Researcher: The target is a response regulator from Arthrobacter sp. 49Tsu3.1M3, of the kind with a CheY-like receiver domain and a winged-helix DNA-binding domain.

Target sequence, possibly a single domain: MLTLGALTLDSARRRGIGIRITPREYELLEYLIRRHDQIVTKREILDNVWDSSFERGDNVMEVYIGYLRRKIDIPFGIHSLTPVRGTGYLLRGRTGASGRQGPPVLDGES

Starting minibinder: PNISDKQLLGMFAYYMNRGDGKGFFYLLKKRFSEEEFEELKSRLKRYVPEVVEEIEEEIEAEQ

Structure prediction before any mutation:
Amino acid sequence: MLTLGALTLDSARRRGIGIRITPREYELLEYLIRRHDQIVTKREILDNVWDSSFERGDNVMEVYIGYLRRKIDIPFGIHSLTPVRGTGYLLRGRTGASGRQGPPVLDGES
Amino acid sequence: PNISDKQLLGMFAYYMNRGDGKGFFYLLKKRFSEEEFEELKSRLKRYVPEVVEEIEEEIEAEQ
Repeated sequence: MLTLGALTLDSARRRGIGIRITPREYELLEYLIRRHDQIVTKREILDNVWDSSFERGDNVMEVYIGYLRRKIDIPFGIHSLTPVRGTGYLLRGRTGASGRQGPPVLDGES
Repeated sequence: PNISDKQLLGMFAYYMNRGDGKGFFYLLKKRFSEEEFEELKSRLKRYVPEVVEEIEEEIEAEQ
């Protein structure tokens, strides 16, 4: 099991637990979870989740980022997976998981 | 339709990041003929088949 806050992946079966995700979403989410709280560049994501020669790869990655956020962030009004302008993406883990911190910011507007 | 695959994917990503992938499909249906919409959807499926299939299932489930 691979976990980050409320996110749980079954790494043996390569599936989400309590979340319906596609194989590509699994690969993307697993990559980001293993690098939680670290900025991951667009190049790193493309090279490790997609083939580096994949045509239109950055646009496709952007679609899948949005697709993940639709499942893990947007329904809950949080911003755990966010773009870092000009660099890449950041998946934040909750300090102490979700146990002792307040709930995620339900209104993600700054 | 006169939209490149790059433009099509970019627009789709924009809607997806707002949580409105279904809204993008409804926009395409409204703007284009059924034949044109199916072509645009087919072009999206070449790149992101899993995403398109799930959105189609969601739309069908609401009908």

Modeller: All the structures and binding outcomes here are computed by a structure prediction model rather than measured.

Researcher: Is the E50D+V51P variant a predicted improvement over the starting binder?

Modeller: Yes, and it becomes the template for further substitutions. Both positions are in the binder's fourth helix. The shorter D50 keeps the hydrogen bond to target T22, gives up one to Y64, and now lies against Y67, bonding to it through the backbone. P51 meets target V63, Y64 and Y67, as valine does. Aspartate and proline often suit the start of a helix, which may help, but their contributions can't be separated.

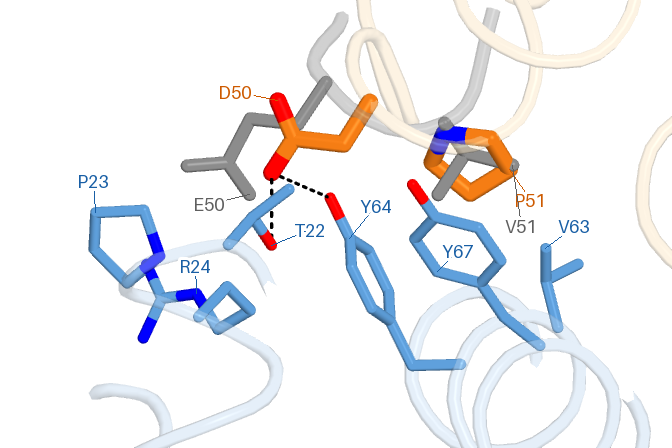
E50D+V51P near target T22, V63, Y64 and Y67, with old side chains in gray, new ones in orange and target residues in blue. Only one of the repeated predictions is pictured each time, with dashes for its possible hydrogen bonds; the description keeps to bonds found in a majority of the models.

Researcher: Does A13V make the binder stick better in the prediction?

Modeller: No, it makes predicted binding far worse. A13, in the first helix, nestles against target E62 and V63. Valine touches N59 and E62 instead, and the binder's N17 loses its hydrogen bond to the E62 backbone. The branched side chain probably needs more room than this spot offers.

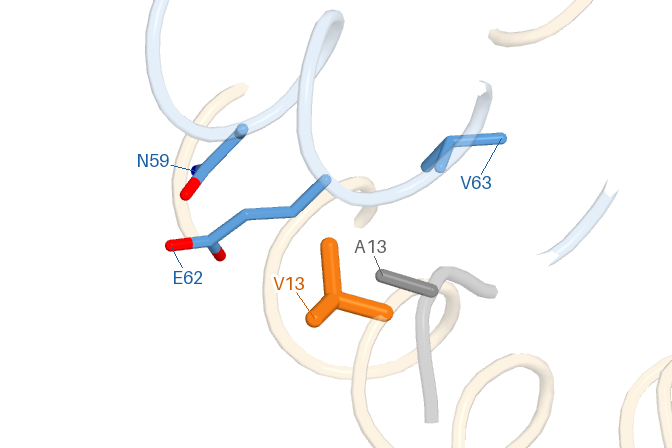
A13V beside target N59, E62 and V63.

Researcher: Is predicted binding gained or reduced with E54Y?

Modeller: Reduced, so the template stands. E54, in the fourth helix, rests on target Y67, hydrogen-bonds to it and forms salt bridges with R70 and K71. Tyrosine touches the same residues without those polar links. Binder G19 gains a backbone hydrogen bond to target R70, while D50 loses its own to Y67. Surface contact seems a poor replacement for charge pairing here.

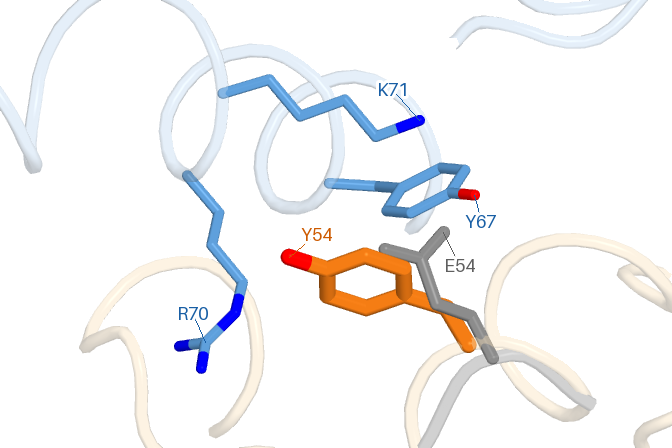
E54Y with target Y67, R70 and K71.

Researcher: Would N17H+E58V be expected to improve on the template?

Modeller: No, it's a predicted step backward. In the first helix, H17 preserves the backbone-mediated hydrogen bonds to target E62 and R69. It drops a further bond to R69, but adds one to E62 and contacts I65, G66 and Y89. In the fourth helix, V58 gives up the salt bridge to target R70 and finds no lasting partner. That lost charge pair could outweigh the added contacts, though either substitution may be responsible.

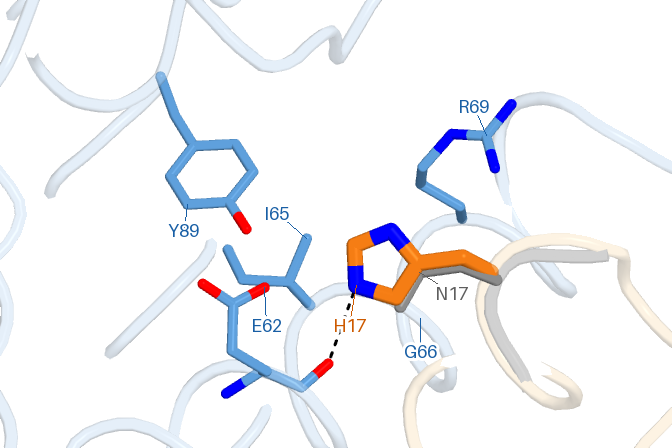
N17H among target E62, I65, G66, R69 and Y89.

Researcher: Does the model have the binder holding on better with L9N?

Modeller: No, predicted binding is far worse. L9, in the first helix, leans on target R56 and N59. With asparagine, the model can't place the binder reliably, so there are no new contacts to interpret. A smaller, polar side chain presumably fails to supply leucine's nonpolar surface.

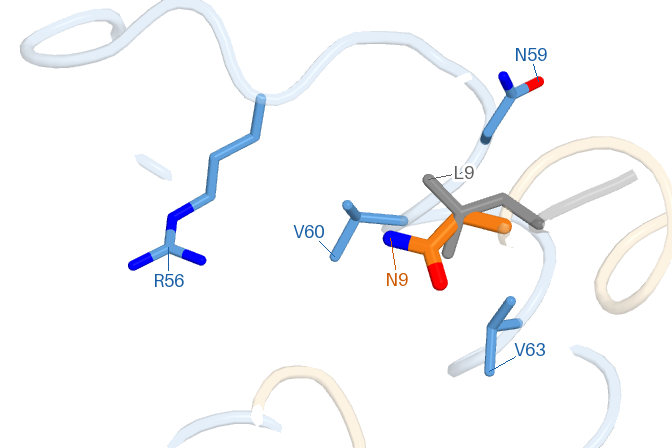
L9N near target R56, N59, V60 and V63.

Researcher: With I55M, is computed binding gained or reduced?

Modeller: Gained, and this variant is the new template. I55, in the fourth helix, only grazes target R70, whereas methionine settles against it. A longer, flexible side chain can lie along the nonpolar stretch of an arginine, which plausibly explains the gain. It comes even though binder D50 loses its backbone hydrogen bond to target Y67.

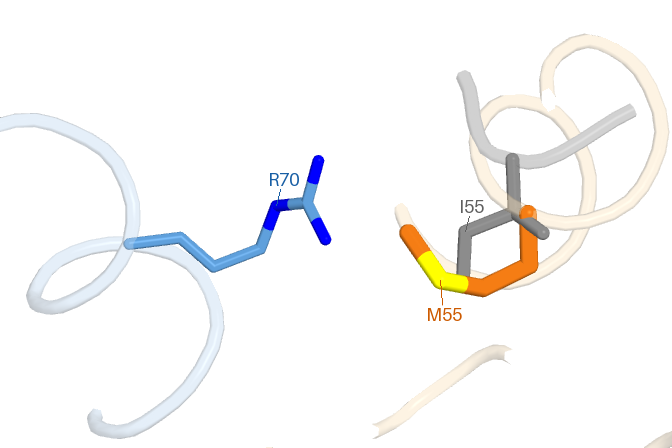
I55M next to target R70.

Researcher: Is N17L+P51F predicted to be an improvement over that template?

Modeller: No, it's a large step backward, with no dependable bound arrangement. In the template, N17 hydrogen-bonds to target E62 and R69 and touches G66, while P51 fits against V63, Y64 and Y67. Leucine has no side-chain hydrogen bonding to offer, and phenylalanine may crowd the space proline occupies. Either could be the cause.

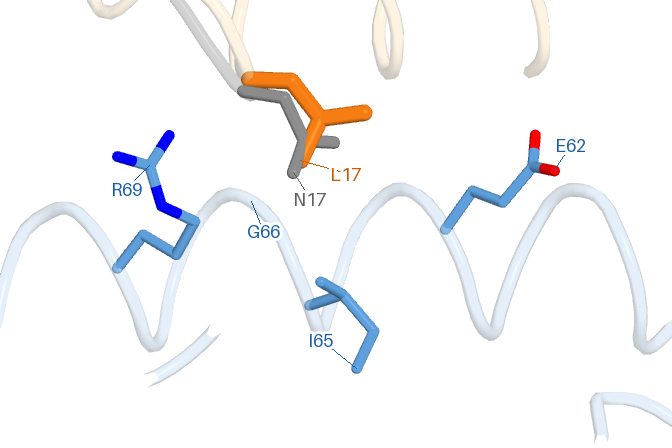
N17L with target E62, I65, G66 and R69.

Researcher: Should V48F+D50E make the binder stick better?

Modeller: No, the prediction is much worse, and again the binder's position is uncertain. V48, in the loop before the fourth helix, sits against target V60, V63 and Y64, and D50 against T22 and Y67. Glutamate at 50 is tolerated in the starting design, so I suspect the bulky phenylalanine. But that glutamate has valine beside it rather than proline, so the comparison isn't clean.

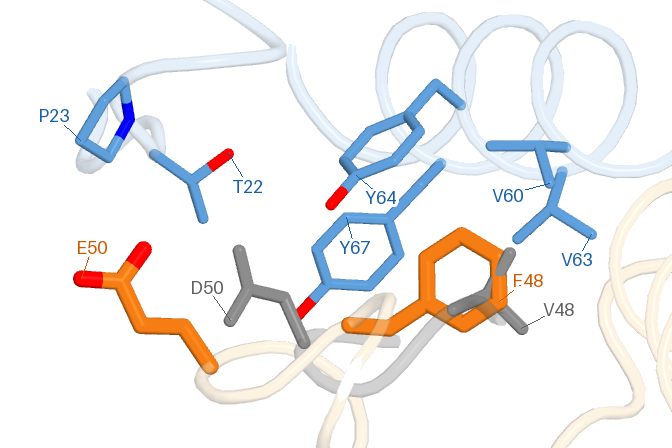
V48F+D50E near target T22, V60, V63, Y64 and Y67.

Researcher: Does M16Q+E58D bring a predicted gain or a reduction?

Modeller: A large reduction. M16, in the first helix, covers target G66 and Y67, but glutamine reaches only G66. D58 keeps the salt bridge to target R70. Elsewhere, binder N17 comes away from G66 and M55 from R70, while K6 picks up a backbone hydrogen bond to target N59. Losing methionine's nonpolar contact with the tyrosine is a likely cause, although the shorter acid at 58 could contribute.

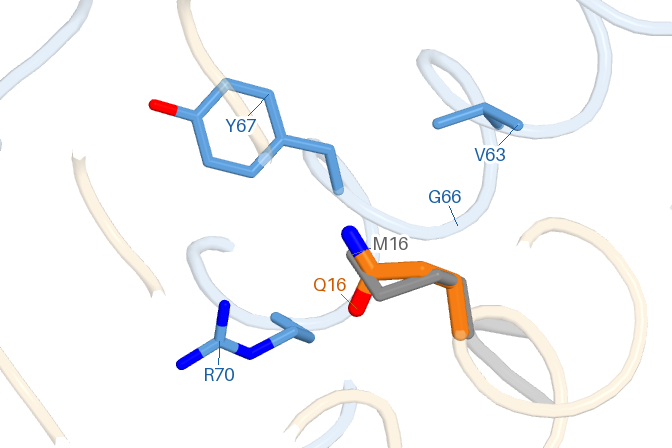
M16Q beside target V63, G66, Y67 and R70.

Researcher: Is the D50S+M55A variant an improvement in the model?

Modeller: No, it falls far behind the template. S50 still touches target T22 and Y67, and even restores the backbone hydrogen bond to Y67. A55 no longer holds on to target R70. That fits the idea that position 55 needs reach, but removing the charge at 50 may also matter.

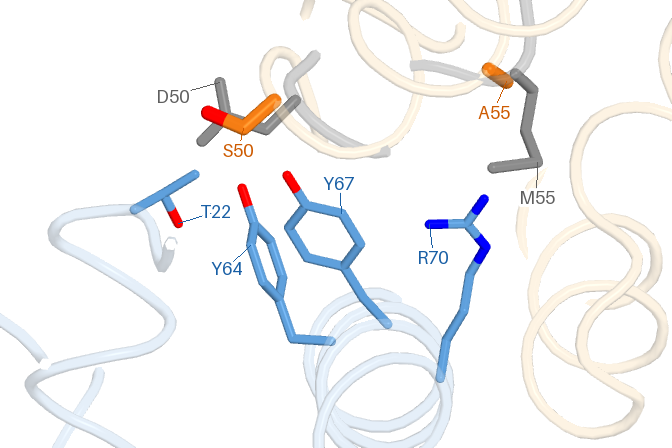
D50S+M55A with target T22, Y64, Y67 and R70.

Researcher: Does Y26K improve the binder's predicted grip?

Modeller: No, predicted binding stays roughly where it is, and the template keeps its tyrosine. Position 26 is in the second helix, and neither side chain makes sustained contact with the target. That is probably why such a different chemistry has so little effect.

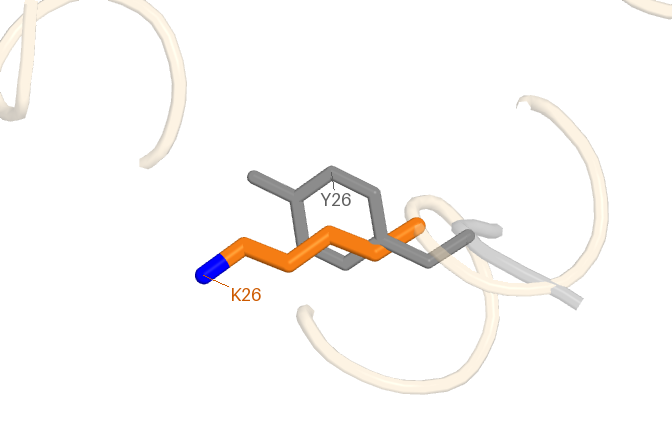
Y26K, with no target residue close enough to be drawn.

Researcher: Is binding expected to be gained or reduced with N17D+M55D?

Modeller: Sharply reduced, and the model finds no convincing way to dock the binder. Aspartate at 17 lacks the amide that can donate a hydrogen bond to the backbone of target E62, and it brings negative charge near that glutamate. Aspartate at 55 removes the long side chain that lies against target R70. Both are plausible costs, and the nearby arginines apparently don't make up for them.

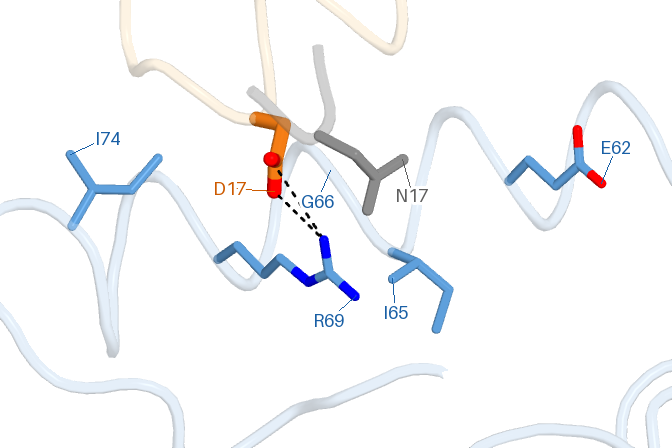
N17D near target E62, I65, G66, R69 and I74.

Researcher: Does E54V come out ahead of the template in the prediction?

Modeller: No, it's far behind. Valine still touches target Y67, but the hydrogen bond to it and the salt bridges to R70 and K71 disappear. Tyrosine at this position at least stays in contact with those basic residues, which may be why its setback is smaller. The position appears to need both length and negative charge.

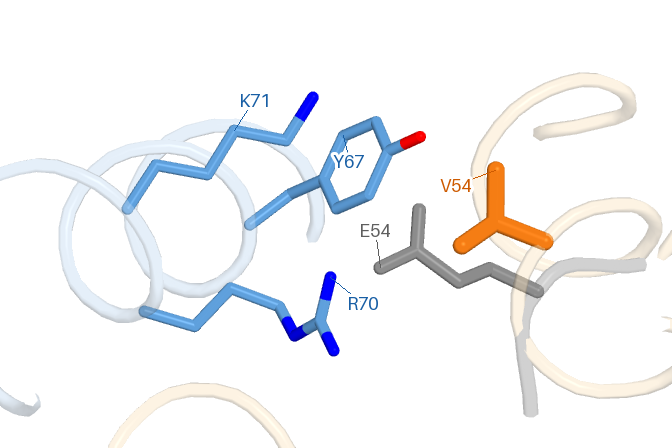
E54V alongside target Y67, R70 and K71.

Researcher: Is the binder predicted to stick better with G10A+R31K?

Modeller: Yes, predicted binding improves, and both substitutions join the template. The contacts don't explain it. Position 10 only brushes target N59 before and after, and position 31, in the second helix, has no persistent target contact either way. Alanine favors a helix more than glycine does, so it might steady the first helix, but neither substitution appears alone.

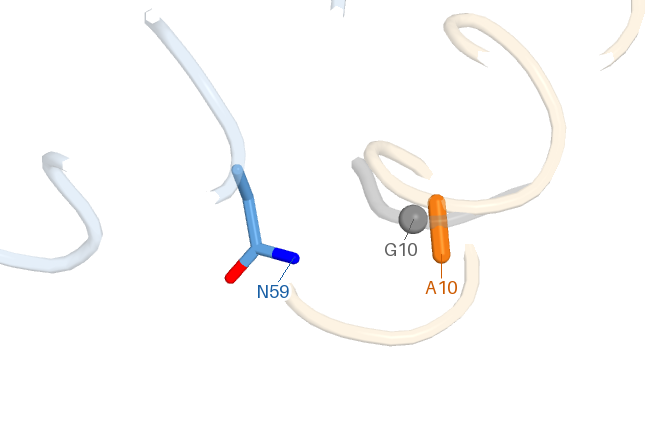
G10A close to target N59.

Researcher: What about K6A+L9M: is modelled binding gained or reduced?

Modeller: Greatly reduced. K6, in the first helix, skims target R56 and N59, and A6 makes a backbone hydrogen bond to N59. M9 touches target N59 and V60 but leaves R56, and binder D5 loses R56 too. The start of this helix seems to slip away from that arginine, though I can't assign that to either substitution.

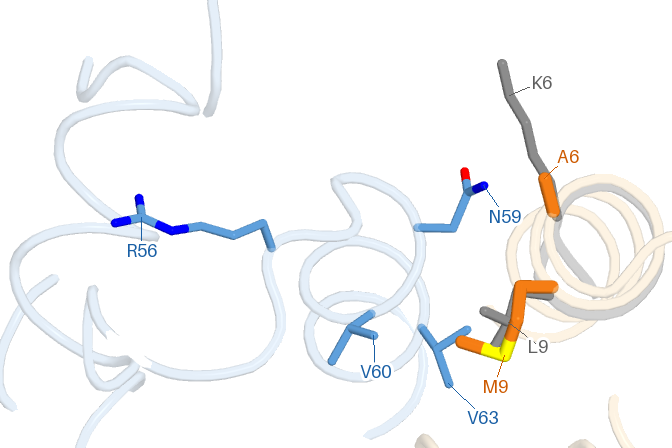
K6A+L9M with target R56, N59, V60 and V63.

Researcher: Is D5W+E54S a predicted improvement over the template?

Modeller: No, it's a major step backward. W5, in the first helix, touches target R56 as aspartate does, but binder L9 loses that contact. S54 stays against target Y67 without the hydrogen bond or the salt bridges to R70 and K71. Binder D50 also shifts from target Y67 to Y64, and K6 gains a backbone hydrogen bond to N59. The result agrees with the other replacements of E54, although tryptophan may share the blame.

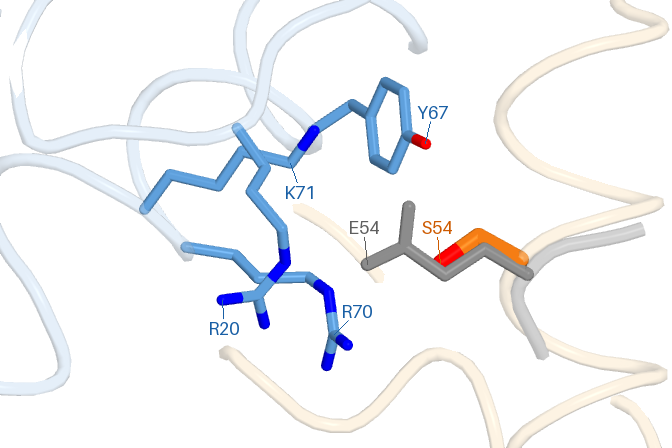
E54S near target R20, Y67, R70 and K71.

Researcher: Does D5R strengthen binding in the model?

Modeller: No, it makes predicted binding worse, and the template keeps D5. Aspartate lies against target R56, whereas arginine makes no stable target contact. Binder L9 also parts from R56, and Y47 from target V60. Repulsion between the arginines is a reasonable explanation.

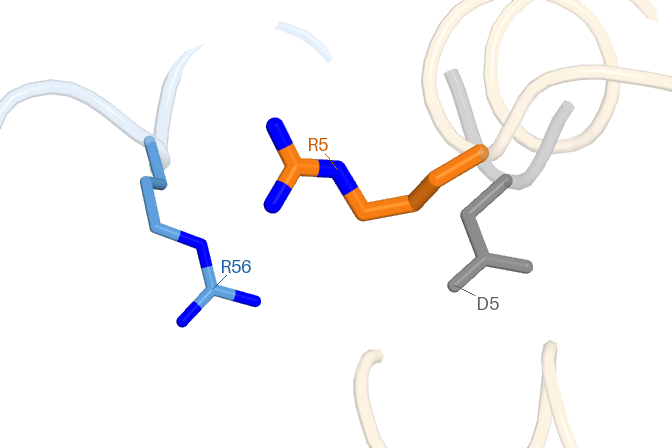
D5R beside target R56.

Researcher: Which design is best overall?

Modeller: The one carrying G10A+R31K+E50D+V51P+I55M. Its predicted binding is far better than the starting binder's, and its interface is modelled with confidence. In that complex, D50 hydrogen-bonds to both T22 and Y64 of the target.

Its sequence is: PNISDKQLLAMFAYYMNRGDGKGFFYLLKKKFSEEEFEELKSRLKRYVPDPVEEMEEEIEAEQ

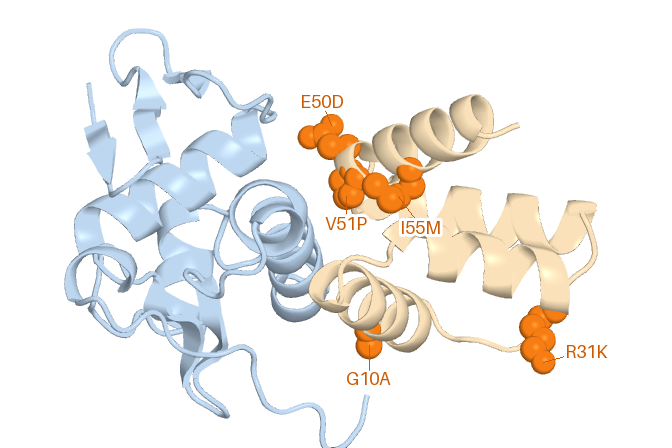
The whole final complex, with the target in pale blue, the binder in pale orange and side chains that differ from the start as orange spheres.

Researcher: What does this target want from a binder?

Modeller: The predictions favor a close, largely nonpolar fit over target V60, V63, Y64, G66 and Y67. The binder supplies it with F12, a small A13 and M16 in the first helix, Y47 in the third, and compact V48 and P51 just beyond. At one edge, they favor leucine at 9 and aspartate at 5 against target R56.

Around that core, the preferred design has N17 hydrogen-bonding to target E62 and R69, and D50 to T22 and Y64. Target R70 and K71 are best met by a long acidic side chain at 54, with another acid at 58 and a flexible methionine at 55 also engaging R70.

The predictions argue against extra bulk at 13, a small polar residue at 9, positive charge at 5 and losing the glutamate at 54. Large aromatics at 48 or 51, replacing M16 or N17, and shortening M55 also look unfavorable, though that evidence comes only from paired substitutions.